# Tuning a helical minibinder against a serine--tRNA ligase

The surface covered by this binder was a long helical stretch of serine--tRNA ligase from a Planctomycetota bacterium. It was crowded with positively charged arginines and lysines, with a few acidic residues and a small hydrophobic patch toward one end.

Target sequence: MALDRALLERQLGLAKTRLDKMSSSLNTGDAKGKDQEKLLRRDPIWRQARAEVRKITNRLNRCADKEALQAEVVARKAAKETAAAE

Starting binder, 92 residues: PDEDEYDFELKIYSDKLRDNAEDIMDEIIDEFKDDDLDDDIDYAMDEIEDIADEGYDYISDVESPEIRKELMKVLMEIMSNAYSKIIEILNQ

Predicted complex (target, then binder):
């Protein structure tokens, strides 16, 4: 069964929303600049949310890569046909 | 023969594995600008595990068992390079 791009795009939107909410929660003015970023990157729940965004992004990239591979096969077929005509 | 299509598919997927690992490694390296070395190492080891997990997830949906096997080899090399990079930083 092939990956469903529309489903993955919806899941990505939800995952990004969760990450944004988590980031805002931890950004209530307790730390500044680099210290704030360090706290986010060390929080296990934040890290899980960001890893989920990355995983879904990579799955979408695989959909795009599959399409690129299919296009390359079509292009090579066309080039072979042209070469044979000569 | 059809080895060109095999090579092209392998290259595309390998490049994506490397890109994800590079993004994660950039974040790790950025954290080593701090004086808290033990915390930086703990973070780096956790993030390197993410490289493996996310790489495996990407590979698992590839339909060709031959391509999956080669991609696992690429991922293992990426993991080796990631650990070597951390050692390099620690020797600074």
């Amino acid at each position: 069964m092939a990956l469903d791009r529309a489903l993955l795009e919806r899941q990505l939107g939800l995952a990004k929303t969760r990450l944004d909410k988590m980031s805002s929660s931890l950004n209530t003015g307790d730390a500044k600049g680099k210290d704030q970023e360090k706290l986010l990157r060390r929080d296990p729940i934040w890290r899980q949310a960001r890893a989920e965004v990355r995983k879904i992004t990579n799955r979408l990239n695989r959909c795009a890569d599959k399409e690129a591979l299919q296009a390359e096969v079509v292009a090579r077929k066309a080039a072979k046909e042209t070469a044979a005509a000569e | 023969p059809d080895e060109d299509e095999y090579d092209f598919e392998l290259k595309i997927y390998s490049d994506k594995l490397r890109d994800n690992a590079e993004d994660i490694m950039d974040e790790i390296i950025d954290e080593f600008k701090d004086d808290d070395l033990d915390d930086d190492i703990d973070y780096a080891m956790d993030e390197i595990e993410d490289i493996a997990d996310e790489g495996y997830d990407y590979i698992s949906d590839v339909e060709s068992p031959e391509i999956r096997k080669e991609l696992m080899k690429v991922l293992m090399e990426i993991m080796s390079n990631a650990y070597s990079k951390i050692i390099e930083i620690l020797n600074q």

Every structure and ranking here came from computation, and nothing was measured at the bench. A script chose the mutations and applied them to the best design so far, called the parent. Mutations always refer to the binder.

## 1. D36S and E47D

The D36S and E47D variant ranked about the same as the starting design, which remained the parent. Loop residue D36 had only grazed the target's K38, so serine gave up little. On helix 2, E47 had formed salt bridges with target R47, R50 and R54, while the shorter aspartate reached only R47. That narrower reach carried no visible net cost.

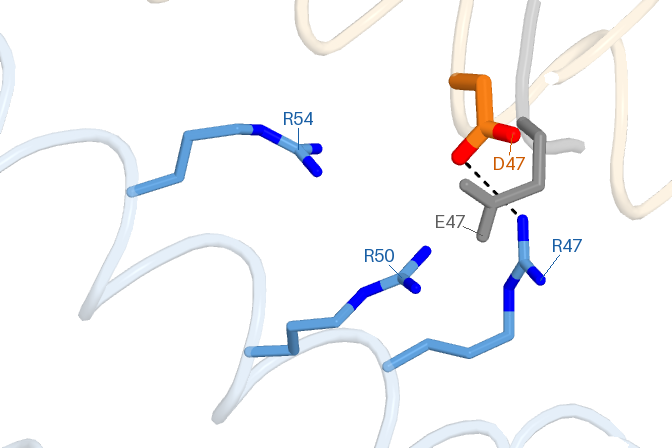
E47D beside target R47, R50 and R54, with the old side chain gray, the new one orange and target residues blue. Only one of the repeated predictions is pictured each time, with dashes for its possible hydrogen bonds; some don't hold up in repeat predictions, and the text doesn't count them.

## 2. E5F and E63Y

E5F with E63Y left the ranking essentially unchanged. On helix 1, E5 had rested against target V73, and phenylalanine extended that contact to L69. Position 63, in a loop, stayed clear of the target. A ring suits a hydrophobic patch, but the binder's D53 also lost its salt bridge to target K55, and neither mutation was kept.

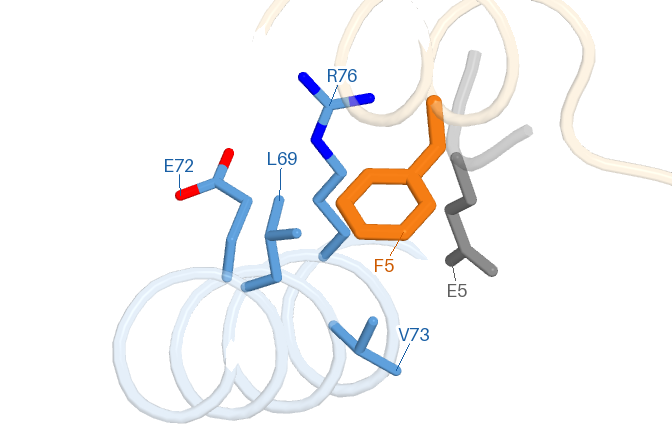
E5F with target L69, E72, V73 and R76.

## 3. Y13F and E31W

Combining Y13F and E31W produced no real change in rank. In the parent's helix 1, Y13 had brushed target D65, K66 and L69, and E31 had paired with target R41 and R42. The mutations removed a hydroxyl and a negative charge, but the model could not place this variant reliably, so its contacts offered no explanation.

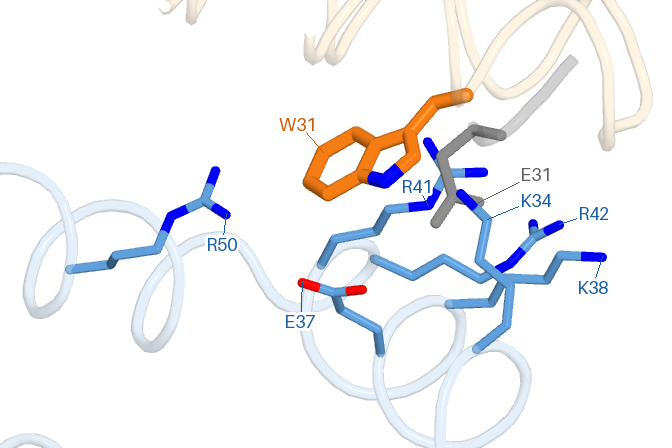
E31W near target K34, E37, K38, R41, R42 and R50.

## 4. E5R and E27N

The variant carrying E5R and E27N ranked level with the parent. Arginine lay against target V73 as glutamate had, suggesting that this contact was indifferent to charge. On helix 1, E27 had bridged to target R41, R50 and R54, whereas neutral asparagine made no lasting contact. Those salt bridges appeared dispensable in this design.

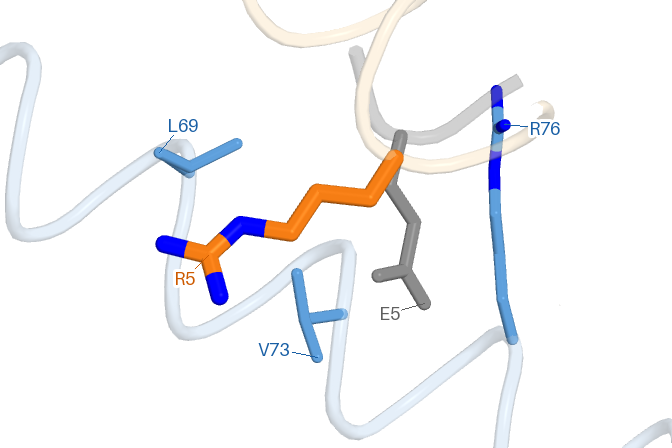
E5R with target L69, V73 and R76.

## 5. D4E and Y58N

D4E and Y58N together ranked neither better nor worse. D4, at the start of helix 1, had made a backbone hydrogen bond with target R76. Y58, on helix 2, had leaned on target R62 and hydrogen-bonded to D65. The variant's placement was too uncertain to show what replaced these contacts, and the starting design stayed the parent.

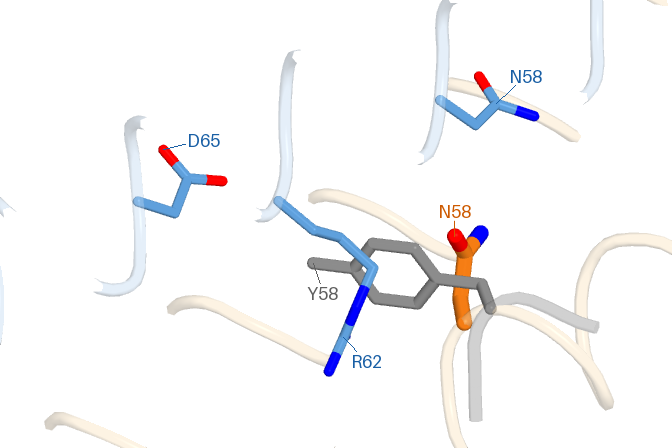
Y58N among target N58, R62 and D65.

## 6. E27W and Y43Q

With E27W and Y43Q, the design ranked better. Tryptophan exchanged E27's salt bridges for close contact with target K38 and R41, whose long side chains offer a flat ring something to lie on. On helix 2, Y43 had sat against target R41 and R42; glutamine settled against K38 and R42, hydrogen-bonding to the former's backbone and to the latter.

The binder's N20 and D23 also engaged target R54, while its K16 let go of target D65. Neither mutation could be credited alone, and both entered the new parent.

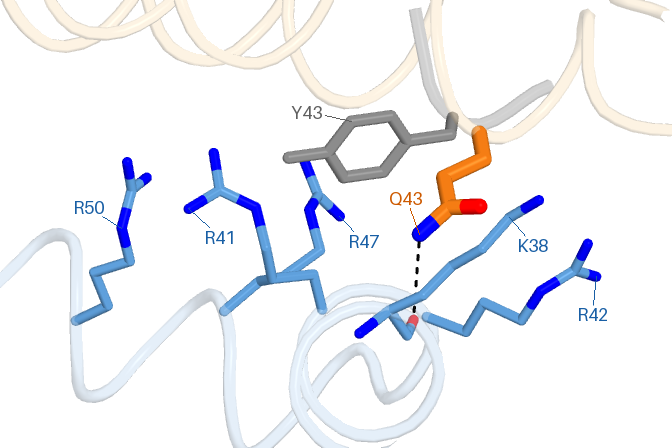
Y43Q with target K38, R41, R42, R47 and R50.

## 7. F8Y, N20Y, I24P and E31Q

F8Y, N20Y, I24P and E31Q, all on helix 1, made a variant that ranked worse. Y8 preserved the contacts with target L69 and E72. Y20 still touched target N58 but lost the hydrogen bond to it, P24 largely withdrew from target R54, and Q31 gave up a salt bridge to target K38. Proline may also have strained the helix, though the blame could not be divided.

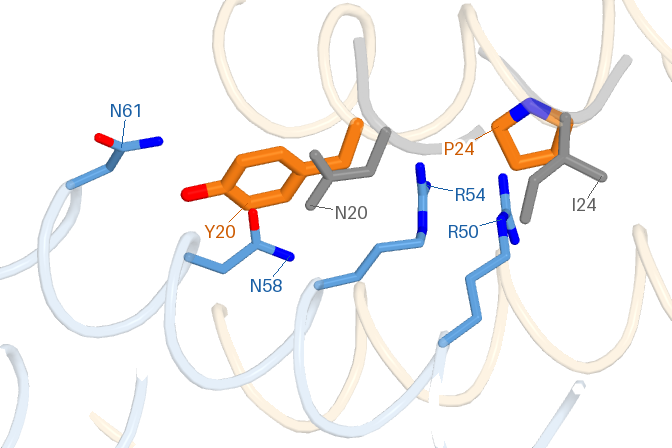
N20Y and I24P near target R50, R54, N58 and N61.

## 8. F8I and Q43Y

Pairing F8I with Q43Y gave a worse ranking. Isoleucine held on to target L69 and E72 and added R76. Tyrosine at 43 still touched target R42 but lacked glutamine's hydrogen bonds, and the binder's N20 and D23 lost their links to target R54. These polar losses may have outweighed the extra packing.

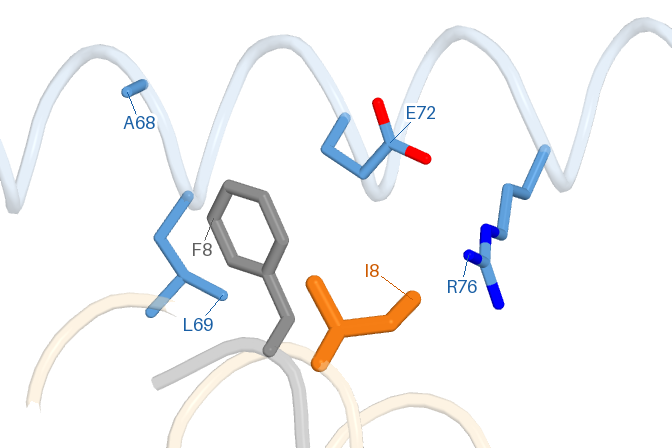
F8I against target A68, L69, E72 and R76.

## 9. D4E, F8I, I28V and E54N

The combination of D4E, F8I, I28V and E54N ranked far better. The binder shifted on the target. Where D4 had only skimmed target R76, the longer glutamate formed salt bridges with R76 and K80. I8 again added R76 to the L69 and E72 contacts, and position 28 remained outside the interface.

On helix 2, E54 had lain against target R54 and K55, pairing with the arginine. Asparagine instead met target N58, with a backbone hydrogen bond. The binder's I12 gained target L69, and its Y13 gained R62 and D65. D4E and F8I had each appeared before without a gain, so the benefit probably depended on the other mutations or the background. All four were carried forward.

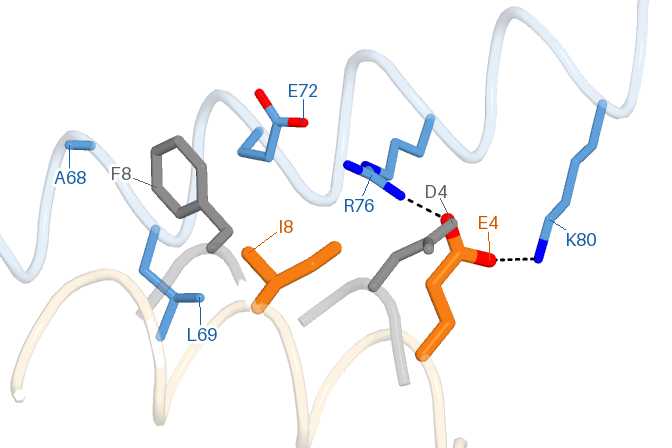
F8I and D4E with target A68, L69, E72, R76 and K80.

## 10. E9D and Q43Y

E9D plus Q43Y ranked far worse than the new parent. On helix 1, E9 had rested on target L69, but aspartate paired with target K77 as the binder moved. Q43 had contacted target R41 and R47, and tyrosine added hydrogen bonds to E37 and R50. Meanwhile, the binder's E4 lost its bridge to target R76, and I8 left L69 and E72. Losing that anchor plausibly mattered more than the new bonds.

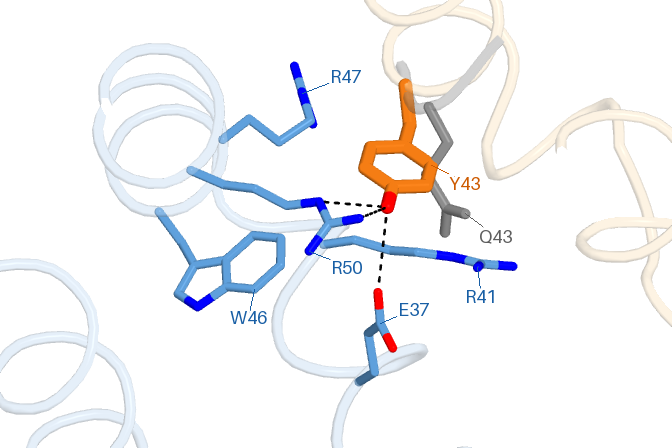
Q43Y with target E37, R41, W46, R47 and R50, the old binder overlaid on the new pose.

## 11. W27E and D61E

The ranking was worse with W27E and D61E. Glutamate at 27 recovered salt bridges to target R50 and R54 but surrendered the ring's contact with R41. On helix 2, D61 had bridged to target R62 and K66 and touched L3. E61 stayed against R62 yet formed neither bridge, suggesting that reach mattered as well as charge.

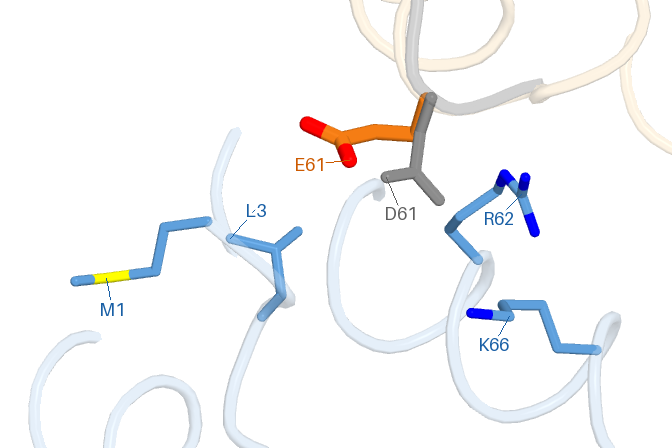
D61E with target M1, L3, R62 and K66.

## 12. D2W and N54Y

Introducing D2W and N54Y made the design rank far worse. D2, near the binder's tip, had made no regular contact, while N54 had fitted against target N58. A bulky tyrosine might have crowded that spot, but no dependable pose emerged to confirm this or to clear the tryptophan.

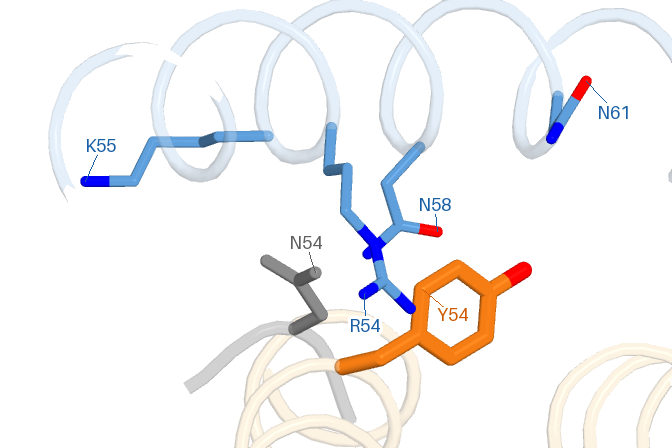
N54Y near target R54, K55, N58 and N61.

## 13. K11R and E47D

K11R with E47D ranked better. On helix 1, K11 had found no stable partner, whereas arginine, with its broad charged tip, formed a salt bridge to target E72. D47 kept the bridges that E47 had made to target R50 and R54. The binder's W27 gained target W46 and R50, and its D34 paired with target R42. The R11 bridge was an appealing explanation, but was never tested alone. Both mutations joined the parent.

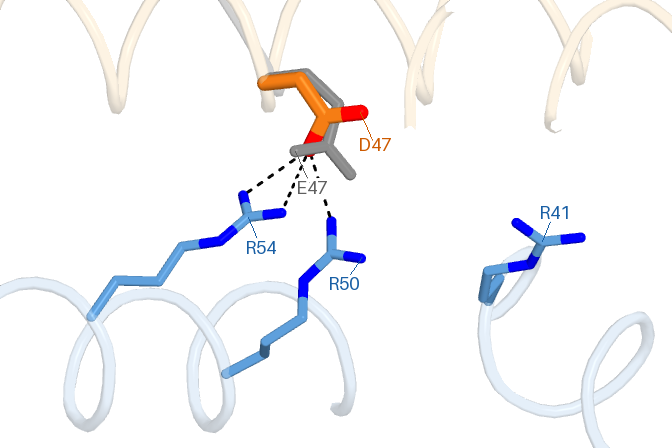
E47D with target R41, R50 and R54.

## 14. D39Y and Q43W

D39Y and Q43W, both on helix 2, ranked worse together. D39 had formed a salt bridge with target R42, and tyrosine lost contact altogether. Tryptophan at 43 traded target R41 for R42 while staying on R47. Farther along, the binder's D46 and D50 lost packing against target R47 and A51, perhaps because the large ring disturbed the helix's fit.

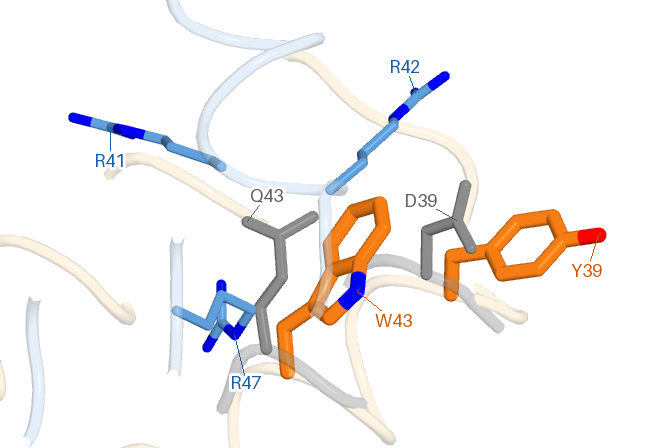
Q43W and D39Y with target R41, R42 and R47.

## 15. I24Q and L37S

A far worse ranking followed I24Q and L37S. On helix 1, I24 had lain against target R54, while L37 on helix 2 had not engaged the target. Making both polar could have weakened the interface or the binder's own core. The predicted arrangement was too doubtful to tell which.

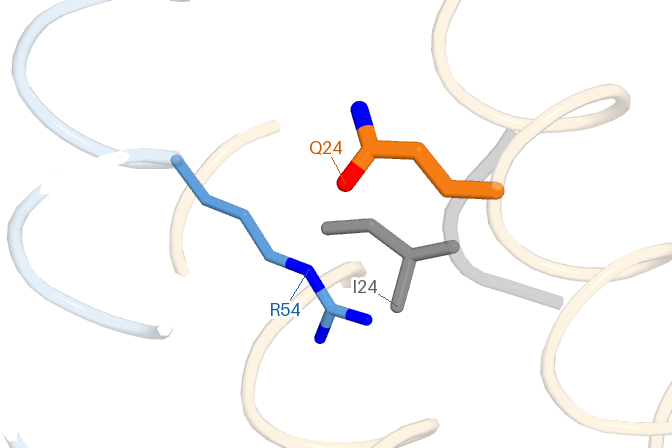
I24Q beside target R54.

## 16. E4K and R11Q

E4K and R11Q yielded a variant that ranked worse. E4 had paired with target R76, but the like-charged lysine scarcely reached it. Neutral glutamine at 11 lost the salt bridge to target E72. The result fitted a role for complementary charges here, without showing which loss mattered more.

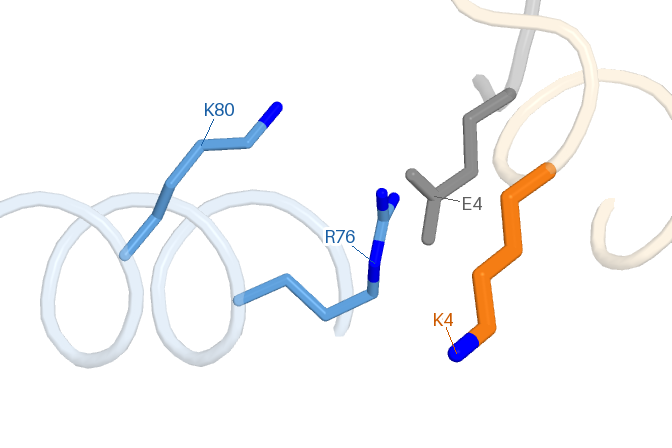
E4K with target R76 and K80.

## What this target wants

Variant 13 was the best overall. It ranked far better than the start and had a confidently predicted interface, carrying D4E, F8I, K11R, E27W, I28V, Y43Q, E47D and E54N.

Final binder: PDEEEYDIELRIYSDKLRDNAEDIMDWVIDEFKDDDLDDDIDQAMDDIEDIADNGYDYISDVESPEIRKELMKVLMEIMSNAYSKIIEILNQ

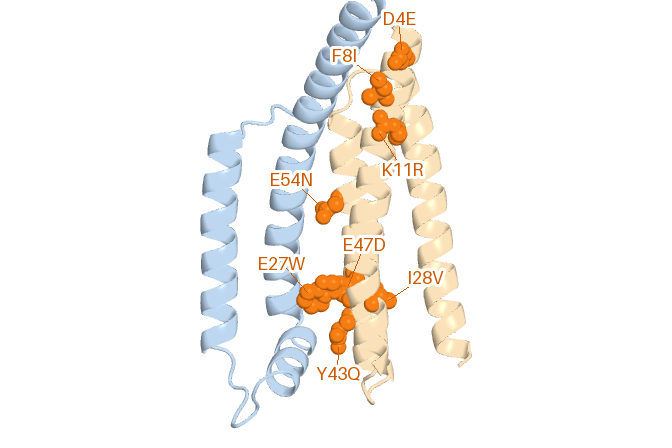
The final complex, with the target pale blue, the binder pale orange and the changed side chains as orange spheres.

On helix 1, the predictions favored hydrophobic I8 and I12 over target L69, flanked by complementary charges: binder E4 for target R76, R11 for E72 and K16 for D65. They also favored nonpolar I24 against target R54 and aromatic W27 among target R41, W46 and R50.

Along the loop and helix 2, the favored pattern was acidic: binder D34 and D39 for target R42, D46 for R47, D47 and D50 for R54, D57 for R59, and D61 for R62 and K66. Between these sat neutral, polar Q43 and N54, while the binder's Y13 and Y58 covered target R62 and D65.

Because mutations always came in groups, the warnings are inferences. The predictions argued against replacing Q43 or N54 with large rings, putting proline or glutamine at 24, placing a positive charge at 4, and dislodging helix 1 from the target's L69 patch.